User: I have a nanobody designed against the flagellar protein FliT from Porticoccaceae.

Target: MNREQIESRERRLEQVIALSQEMLDSADRGQWDEFVSLEQRRRPDMLACFDLPVSATEAPRVRAHIEQLMALNERLTTVLQTAREESARQFRNLQKGRSAVHAYASAG

Starting design: EVKLVESGGGLVQPGGSLRLSCAASGSIRSLILVGWYRQTPGKQRDLVADILGIDEPDYGDSVKGRFTISRDNTKNTVYLQMNSLKPEDTAVYYCYGLDRLLNSYWGQGTQVTVSS

A model of the two together, with the target as the first chain:
């Protein structure tokens, strides 16, 4: 693997990391359309990072980037799970409110 | 989609050896990183050893020189040779894989106990 290919992989790994951080930011703002769009952009870059074998020269830096990405993905998983639990709680509260209104209307 | 299944755990005396195997149900070549983590109760999983790509291994400090990781792509298997075992190596050992889309795959774990 020549120097140009090594630099291209490193730049692409950094781009995937930046997209992952933007996804976390978009989730924090509740911008789920942006989150999905960012994931669609991230996927082809992730695949391209490993089209060629990793050389011994680049391995330590690639490992550091992978460790960063694993940590970001764990955070993304947690954020998505929290969002699902919040949505389920909100839906349950709306159903309780509807039941209470229905009870008043029926009594009245 | 990759399933990982560990084998080779058990009870061994201090100073003994064990060889762990991790069989993959899909192509192990699809994984950008394969390896072994271990966990004792109440603690986080710690890296034991992994291989980046085909042949770039790394080891946790506490196992360097005693453990050797290898992969056999034709048998779709990752191995961990553990020599000079110590009681502090007692843990559940998990096979781990990461694919190109950053999906993580974990085995079910195999218990290793180093005790007199």
């Amino acid at each position: 693997m020549n120097r140009e290919q090594i630099e291209s992989r490193e730049r692409r790994l950094e781009q995937v990391i930046a997209l992952s951080q933007e996804m976390l930011d978009s989730a924090d703002r509740g911008q789920w359309d942006e989150f999905v769009s960012l994931e669609q952009r991230r996927r082809p870059d992730m695949l391209a990072c490993f089209d060629l074998p990793v050389s011994a020269t680049e391995a330590p830096r690639v490992r550091a980037h992978i460790e960063q990405l694993m940590a970001l993905n764990e955070r993304l998983t947690t954020v998505l799970q929290t969002a699902r639990e919040e949505s389920a709680r909100q839906f349950r509260n709306l159903q309780k409110g509807r039941s209470a209104v229905h009870a008043y209307a029926s009594a009245g | 989609e990759v399933k990982l299944v560990e084998s080779g755990g058990g009870l061994v005396q201090p100073g003994g050896s064990l060889r762990l195997s991790c069989a993959a149900s899909g192509s192990i070549r699809s994984l950008i990183l394969v390896g072994w983590y271990r966990q004792t109760p109440g603690k986080q999983r710690d890296l034991v050893a992994d291989i980046l790509g085909i042949d770039e291994p790394d080891y946790g400090d506490s196992v360097k020189g005693r453990f050797t990781i290898s992969r056999d792509n034709t048998k779709n298997t990752v191995y961990l040779q553990m020599n000079s075992l110590k009681p502090e190596d007692t843990a559940v050992y998990y096979c781990y894989g990461l694919d190109r889309l950053l999906n993580s795959y974990w085995g079910q774990g195999t218990q290793v106990t180093v005790s007199s």

How does it sit?

Advisor: All structures and binding effects here are computational predictions, with no experimental measurements behind them. Numbering is sequential along each chain, not an antibody scheme.

The nanobody covers a largely hydrophobic, helical surface. In CDR1, Ile32 rests on the target's Phe50. In CDR2, Leu52 nestles among the target's Val54, Ala59, Val62 and Arg63, while Asp50 forms a salt bridge with that arginine. CDR3 residues Tyr96, Leu98, Arg100, Leu101 and Leu102 cover a stretch including the target's Met46, Leu47 and Met70. This is our first template, the design on which changes are made.

User: What does Leu52Tyr+Leu98Trp do?

Advisor: It is predicted to diminish binding sharply. Leu52 fills the hollow around the target's Val62, and Leu98 lies against its Met70. The aromatic replacements may be too bulky, but no reliable pose emerges to show what happens.

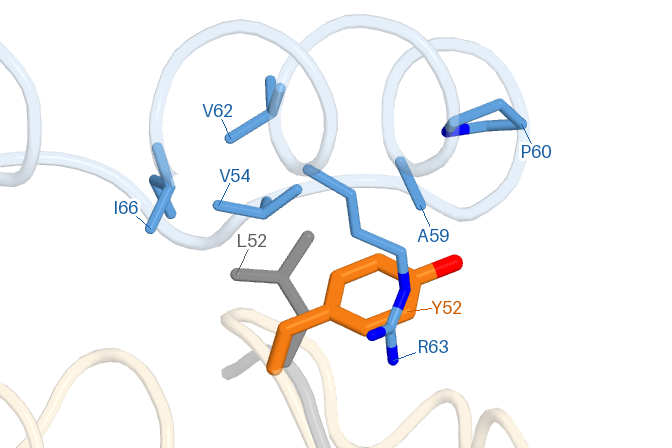
Leu52Tyr overlaid on the template's pose near the target's Val54, Ala59, Val62 and Arg63, with the old side chain gray, the new orange and target residues blue. Only one of the repeated predictions is pictured each time, with dashes for its possible hydrogen bonds; only those that persist from model to model count as bonds in the text.

User: And Pro57Ile+Asp99Thr?

Advisor: Predicted binding is about the same, so the template stays. Binder position 57 only grazes the target's Arg63 either way, and position 99 has no lasting contact. Nearby, the binder's Ile54 gains the target's Pro53 and Glu56 gains its Ser55, while Leu102 loses its Asn73.

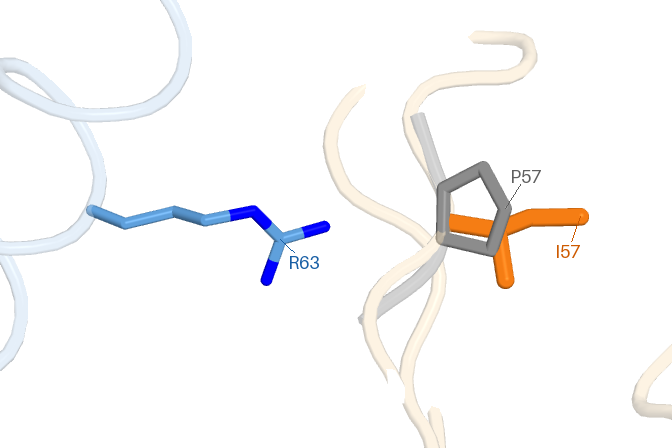
Pro57Ile with the target's Arg63.

User: What about Tyr96Leu+Leu101Phe?

Advisor: The pair leaves predicted binding essentially unchanged and is not kept. Leu96 hardly reaches the target's Met70, which the tyrosine leans on. Phe101 holds the target's Leu47 but lets go of its Arg43, so these lost contacts seem dispensable here.

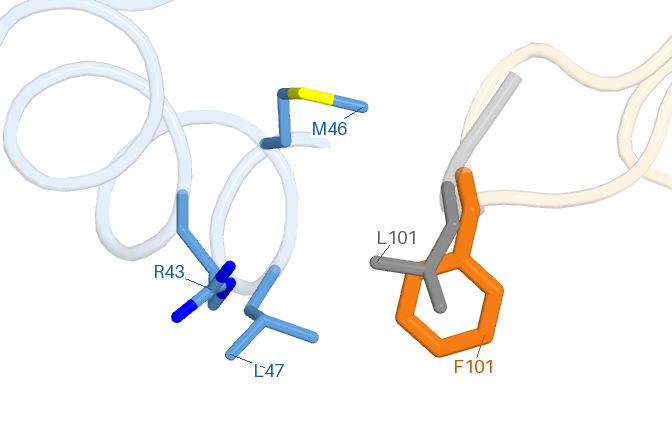
Leu101Phe with the target's Arg43, Met46 and Leu47.

User: How does Ile54Arg+Glu56Ile fare?

Advisor: It is predicted to boost binding and becomes the template. Binder position 54 has no steady contact before or after. Ile56 gives up the glutamate's hydrogen bond to the backbone of the target's Ala56, but lies against Val54, Ser55 and Ala59 and keeps its own backbone hydrogen bond to Arg63. The binder's Leu33 also gains the target's Ile66. A nonpolar side chain plausibly suits this loop better than a charged one, though the two changes are not separated.

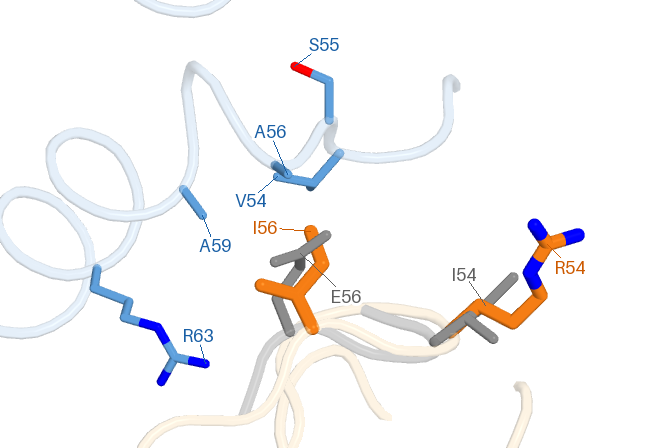
Glu56Ile and Ile54Arg with the target's Val54, Ser55, Ala56, Ala59 and Arg63.

User: What happens with Leu52Met+Ile56Gln?

Advisor: This design is predicted to diminish binding. Both binder positions lose the target's Val54, and Gln56 also leaves its Ser55, touching Ala56 and Ala59 instead. A flexible methionine and a polar glutamine probably cover the valine less well than the branched hydrocarbons do.

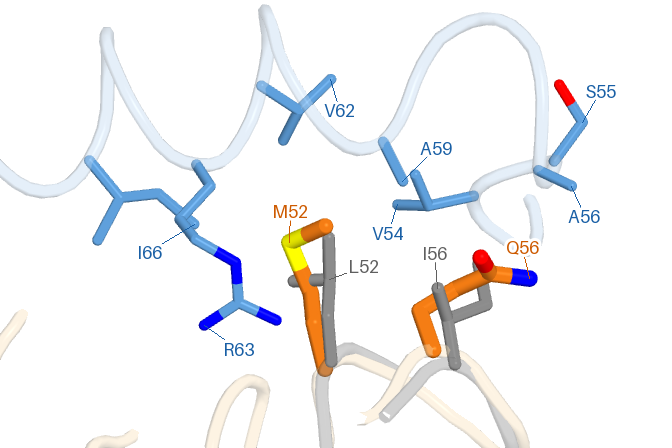
Ile56Gln and Leu52Met with the target's Val54, Ala56, Ala59, Val62 and Arg63.

User: And Leu33Ile+Ser104Glu?

Advisor: Together they are predicted to boost binding, and both join the template. Ile33 meets the target's Ile66, as the leucine does. Glu104 reaches the target's Met70, where the serine has no steady contact, presumably using the carbon portion of its longer side chain. Either change could be responsible.

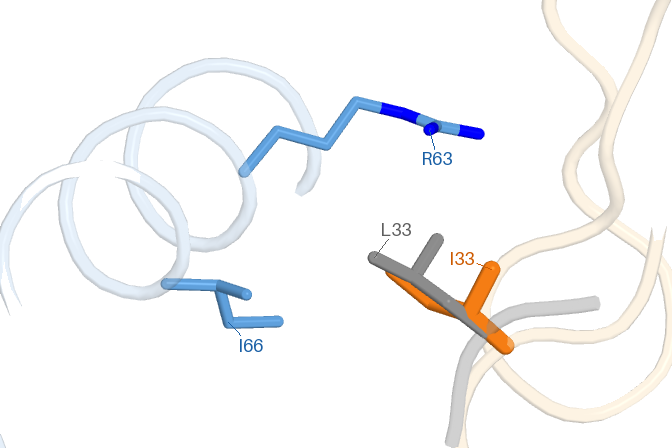
Leu33Ile with the target's Arg63 and Ile66.

User: What does Pro57Lys+Asp58Glu do?

Advisor: It makes little difference to predicted binding and is set aside. Lys57 brushes the target's Arg63 as lightly as the proline. Glu58 reaches further than the aspartate and forms a salt bridge with that arginine, but the binder's Leu52 loses the target's Val62. An extra charge pair may add little when Asp50 already supplies one.

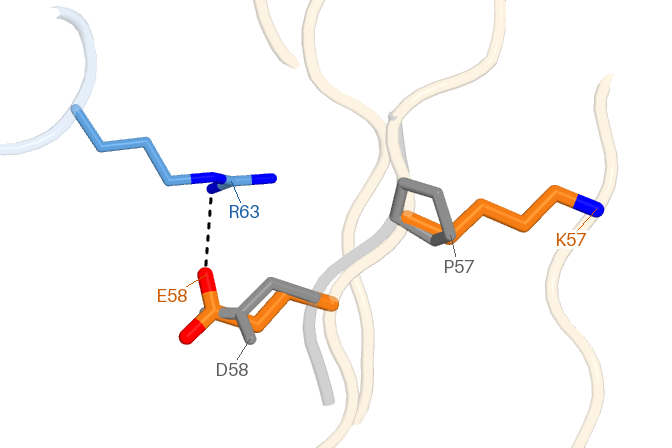
Asp58Glu and Pro57Lys with the target's Arg63.

User: How about Ile32Tyr+Ile33Tyr?

Advisor: These are predicted to diminish binding greatly. The tyrosines keep the isoleucines' target partners, Phe50 and Ile66, and Tyr32 adds a hydrogen bond to the Phe50 backbone. However, the binder's Leu98 loses the target's Met70, and Leu101 loses its Arg43 and Met46. Although other binder residues pick up Met70, the larger rings seem to unseat CDR3.

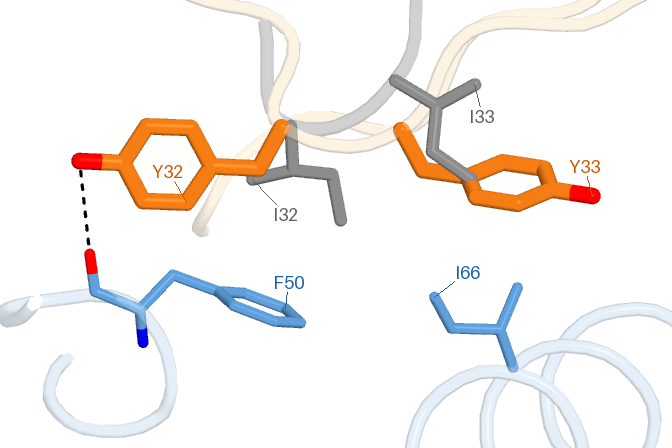
Ile32Tyr and Ile33Tyr with the target's Phe50 and Ile66.

User: And Arg100Glu+Leu101Gly?

Advisor: The pair is predicted to diminish binding. Arg100 spans the target's Leu47 and Phe50, whereas the shorter glutamate reaches only Leu47. Glycine has no side chain to replace Leu101 against the target's Arg43, Met46 and Leu47, which likely leaves hydrophobic surface uncovered.

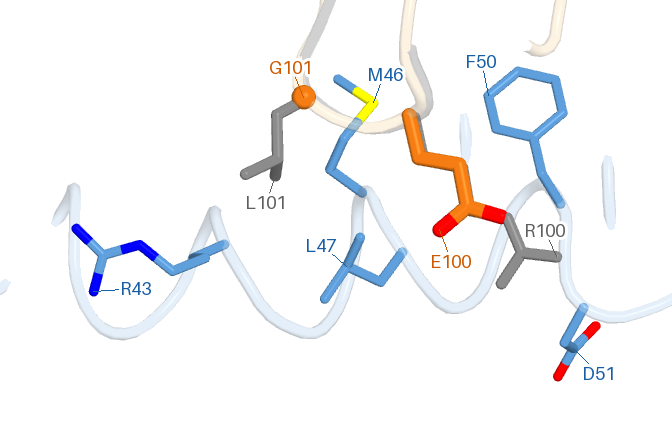
Arg100Glu and Leu101Gly with the target's Arg43, Met46, Leu47, Phe50 and Asp51.

User: What comes of Ile32Phe+Ile51Trp?

Advisor: This design is predicted to diminish binding severely. Phe32 extends beyond the target's Phe50 to its Val54 and Ile66, while Trp51 loses the isoleucine's faint touch on Arg63. The binder's Ile56 comes away from the target's Val54, Ser55 and Ala56. The added bulk may displace CDR2, and a new salt bridge from the binder's Asp58 to Arg63 does not compensate.

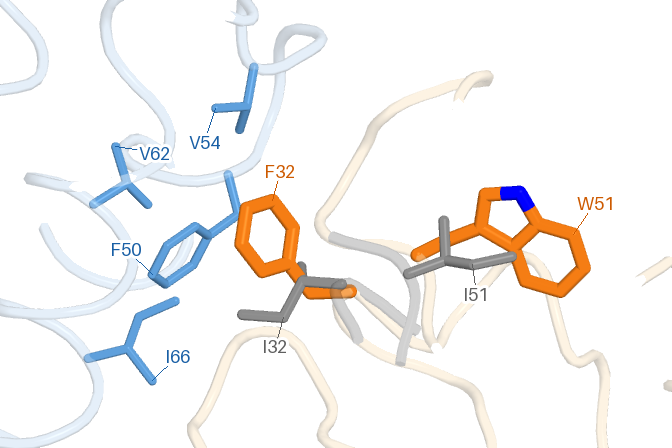
Ile32Phe and Ile51Trp with the target's Phe50, Val54, Val62 and Ile66.

User: What about Tyr96Leu+Arg100Phe?

Advisor: It is predicted to diminish binding. Binder position 96 loses an already marginal contact with the target's Met70. Phe100 keeps the target's Phe50 but not its Leu47. Since Tyr96Leu is tolerated in an earlier design, losing the arginine's long reach is the likelier cause.

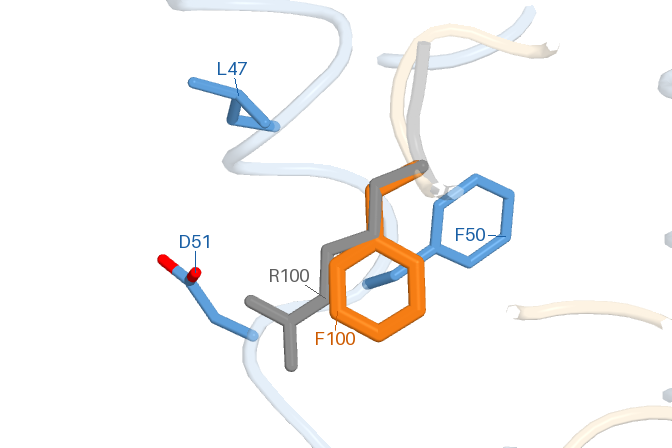
Arg100Phe with the target's Leu47, Phe50 and Asp51.

User: And Ile51Val+Leu102Pro?

Advisor: These changes are predicted to diminish binding. Val51, like the isoleucine, only skims the target's Arg63. Pro102 retains the target's Leu69 and Met70 but loses Met46, and the binder's neighboring Leu101 loses Arg43. Proline's short ring and constrained backbone may keep the loop from settling.

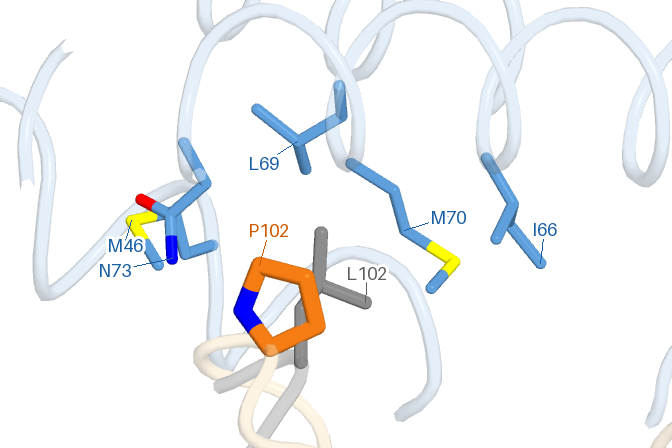
Leu102Pro with the target's Met46, Ile66, Leu69, Met70 and Asn73.

User: How does Asp50Asn+Leu101Met do?

Advisor: Predicted binding holds about level, and the template stands. Asn50 replaces the salt bridge to the target's Arg63 with a hydrogen bond, while Met101 covers its Arg43, Met46 and Leu47 just as leucine does. A neutral polar partner apparently suffices for Arg63.

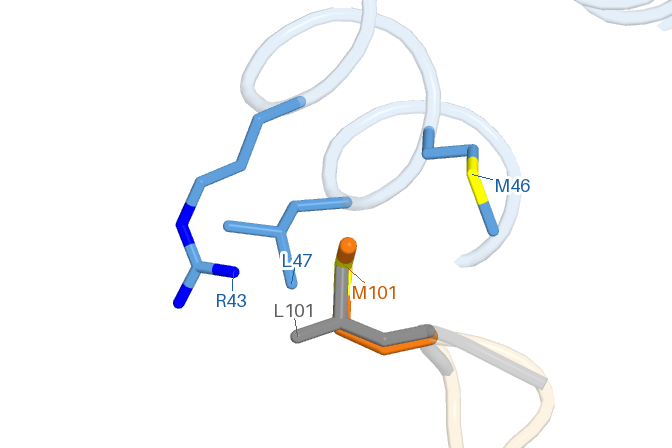
Leu101Met with the target's Arg43, Met46 and Leu47.

User: What does Leu52Val+Tyr96Phe do?

Advisor: It is predicted to diminish binding by a wide margin. Val52 keeps the target's Arg63 but loses Val54, Ala59 and Val62, suggesting it is too short for the hollow. Phe96 sits more firmly on the target's Met70, but the binder's Glu104 loses that methionine and Leu101 loses Met46.

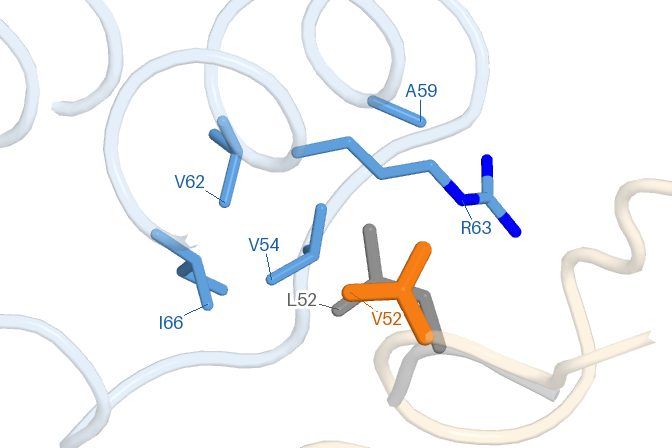
Leu52Val with the target's Val54, Ala59, Val62, Arg63 and Ile66.

User: And Leu52Trp+Leu101Val?

Advisor: This pair is predicted to diminish binding steeply. Trp52 trades the target's Val54 for Ile66, and the smaller Val101 no longer reaches its Arg43. The binder's Ile56 loses the target's Val54 and Ala59, along with the backbone hydrogen bond to Arg63. The large ring may be wedging CDR2 away.

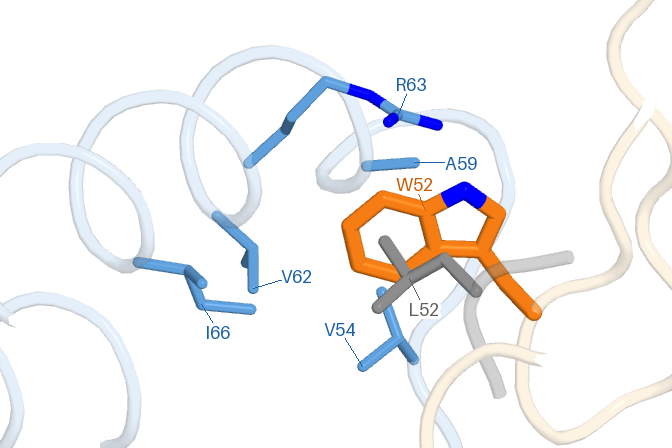
Leu52Trp with the target's Val54, Ala59, Val62, Arg63 and Ile66.

User: What about Leu101Glu+Glu104Tyr?

Advisor: They are predicted to diminish binding heavily. Glu101 keeps the target's Leu47 but loses Arg43 and Met46, and its charge probably suits this greasy patch poorly. Tyr104 only brushes the target's Met70 and Glu74, where the glutamate rests on Met70.

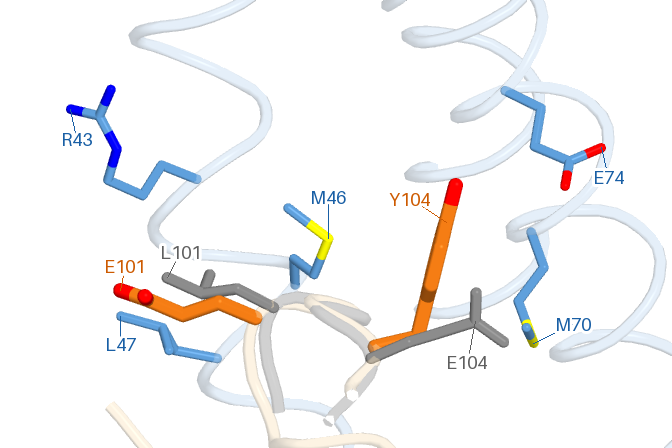
Leu101Glu and Glu104Tyr with the target's Arg43, Met46, Leu47, Met70 and Glu74.

User: And Ile56Leu+Asp58Asn?

Advisor: Predicted binding is much the same, so neither is adopted. Leu56 drops the target's Ser55 and Ala59 but preserves Val54, Ala56 and the backbone hydrogen bond to Arg63. Asn58 moves closer against that arginine. Either branched hydrocarbon seems able to cover the target's loop.

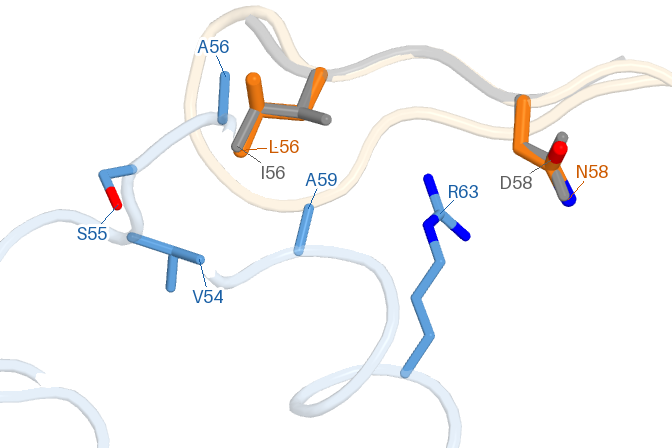
Ile56Leu and Asp58Asn with the target's Val54, Ser55, Ala56, Ala59 and Arg63.

User: How does Leu98Ile+Arg100Phe fare?

Advisor: The design is predicted to diminish binding. Ile98 stays on the target's Met70, and the binder's Ile32 gains Ile66, but Phe100 again holds Phe50 without Leu47. The repeat points toward Arg100Phe, though it never appears alone.

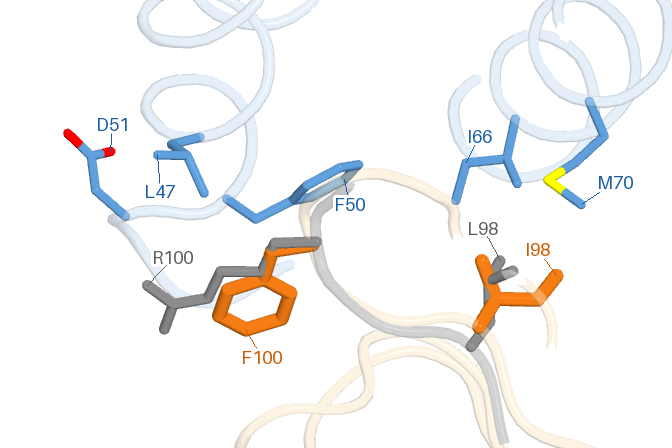
Arg100Phe and Leu98Ile with the target's Leu47, Phe50, Asp51, Ile66 and Met70.

User: What happens with Ile32Met+Ile33Phe?

Advisor: It is predicted to diminish binding. Met32 adds the target's Ile66 to Phe50, and Phe33 adds its Arg63 to Ile66. The binder's Leu102 gains the target's Asn73, while Ile56 loses its Ala56. These contacts do not readily explain the decline, though crowding is possible.

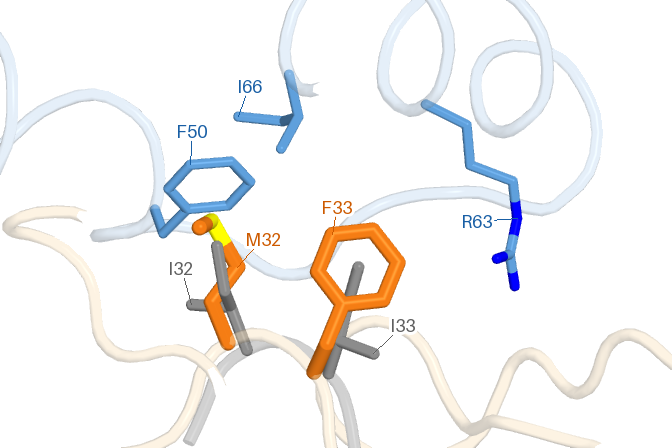
Ile32Met and Ile33Phe with the target's Phe50, Arg63 and Ile66.

User: Which design is best overall?

Advisor: The template carrying Leu33Ile+Ile54Arg+Glu56Ile+Ser104Glu. It is predicted to boost binding greatly over the start, with a confidently modelled interface.

Final design: EVKLVESGGGLVQPGGSLRLSCAASGSIRSLIIVGWYRQTPGKQRDLVADILGRDIPDYGDSVKGRFTISRDNTKNTVYLQMNSLKPEDTAVYYCYGLDRLLNEYWGQGTQVTVSS

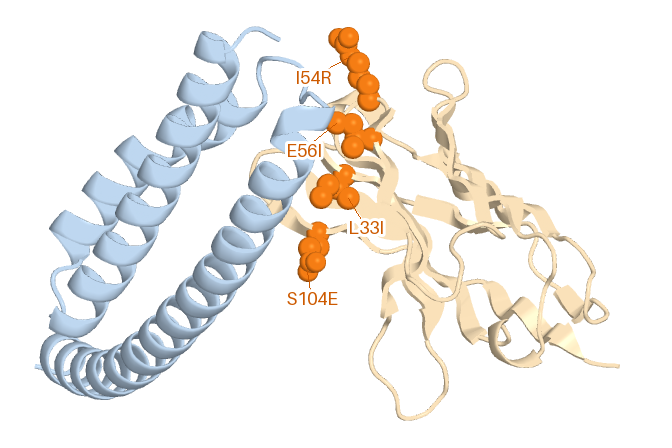
The final complex, with the target pale blue, the binder pale orange and side chains that differ from the start as orange spheres.

User: So what does this target want from a binder?

Advisor: The predictions favor closely fitting aliphatic side chains, although paired changes make each position's role an inference. In CDR2, they favor leucine at 52 for the hollow around the target's Val62, and isoleucine or leucine at 56 over its Val54. Aspartate or asparagine at binder position 50 can partner the target's Arg63. In CDR1, isoleucines at 32 and 33 suit the target's Phe50 and Ile66.

In CDR3, the predictions favor Arg100 spanning the target's Leu47 and Phe50, and a sizeable hydrophobic residue such as leucine or methionine at 101. Leu102 links the target's Met46 to its Leu69 and Met70, with the binder's Leu98 and Glu104 also covering Met70.

They disfavor enlarging binder positions 32 and 33, changing the size or shape of 52, replacing Arg100, putting small or acidic residues at 101, and proline at 102. Extra local contacts bring no predicted benefit when the other loops lose their hold.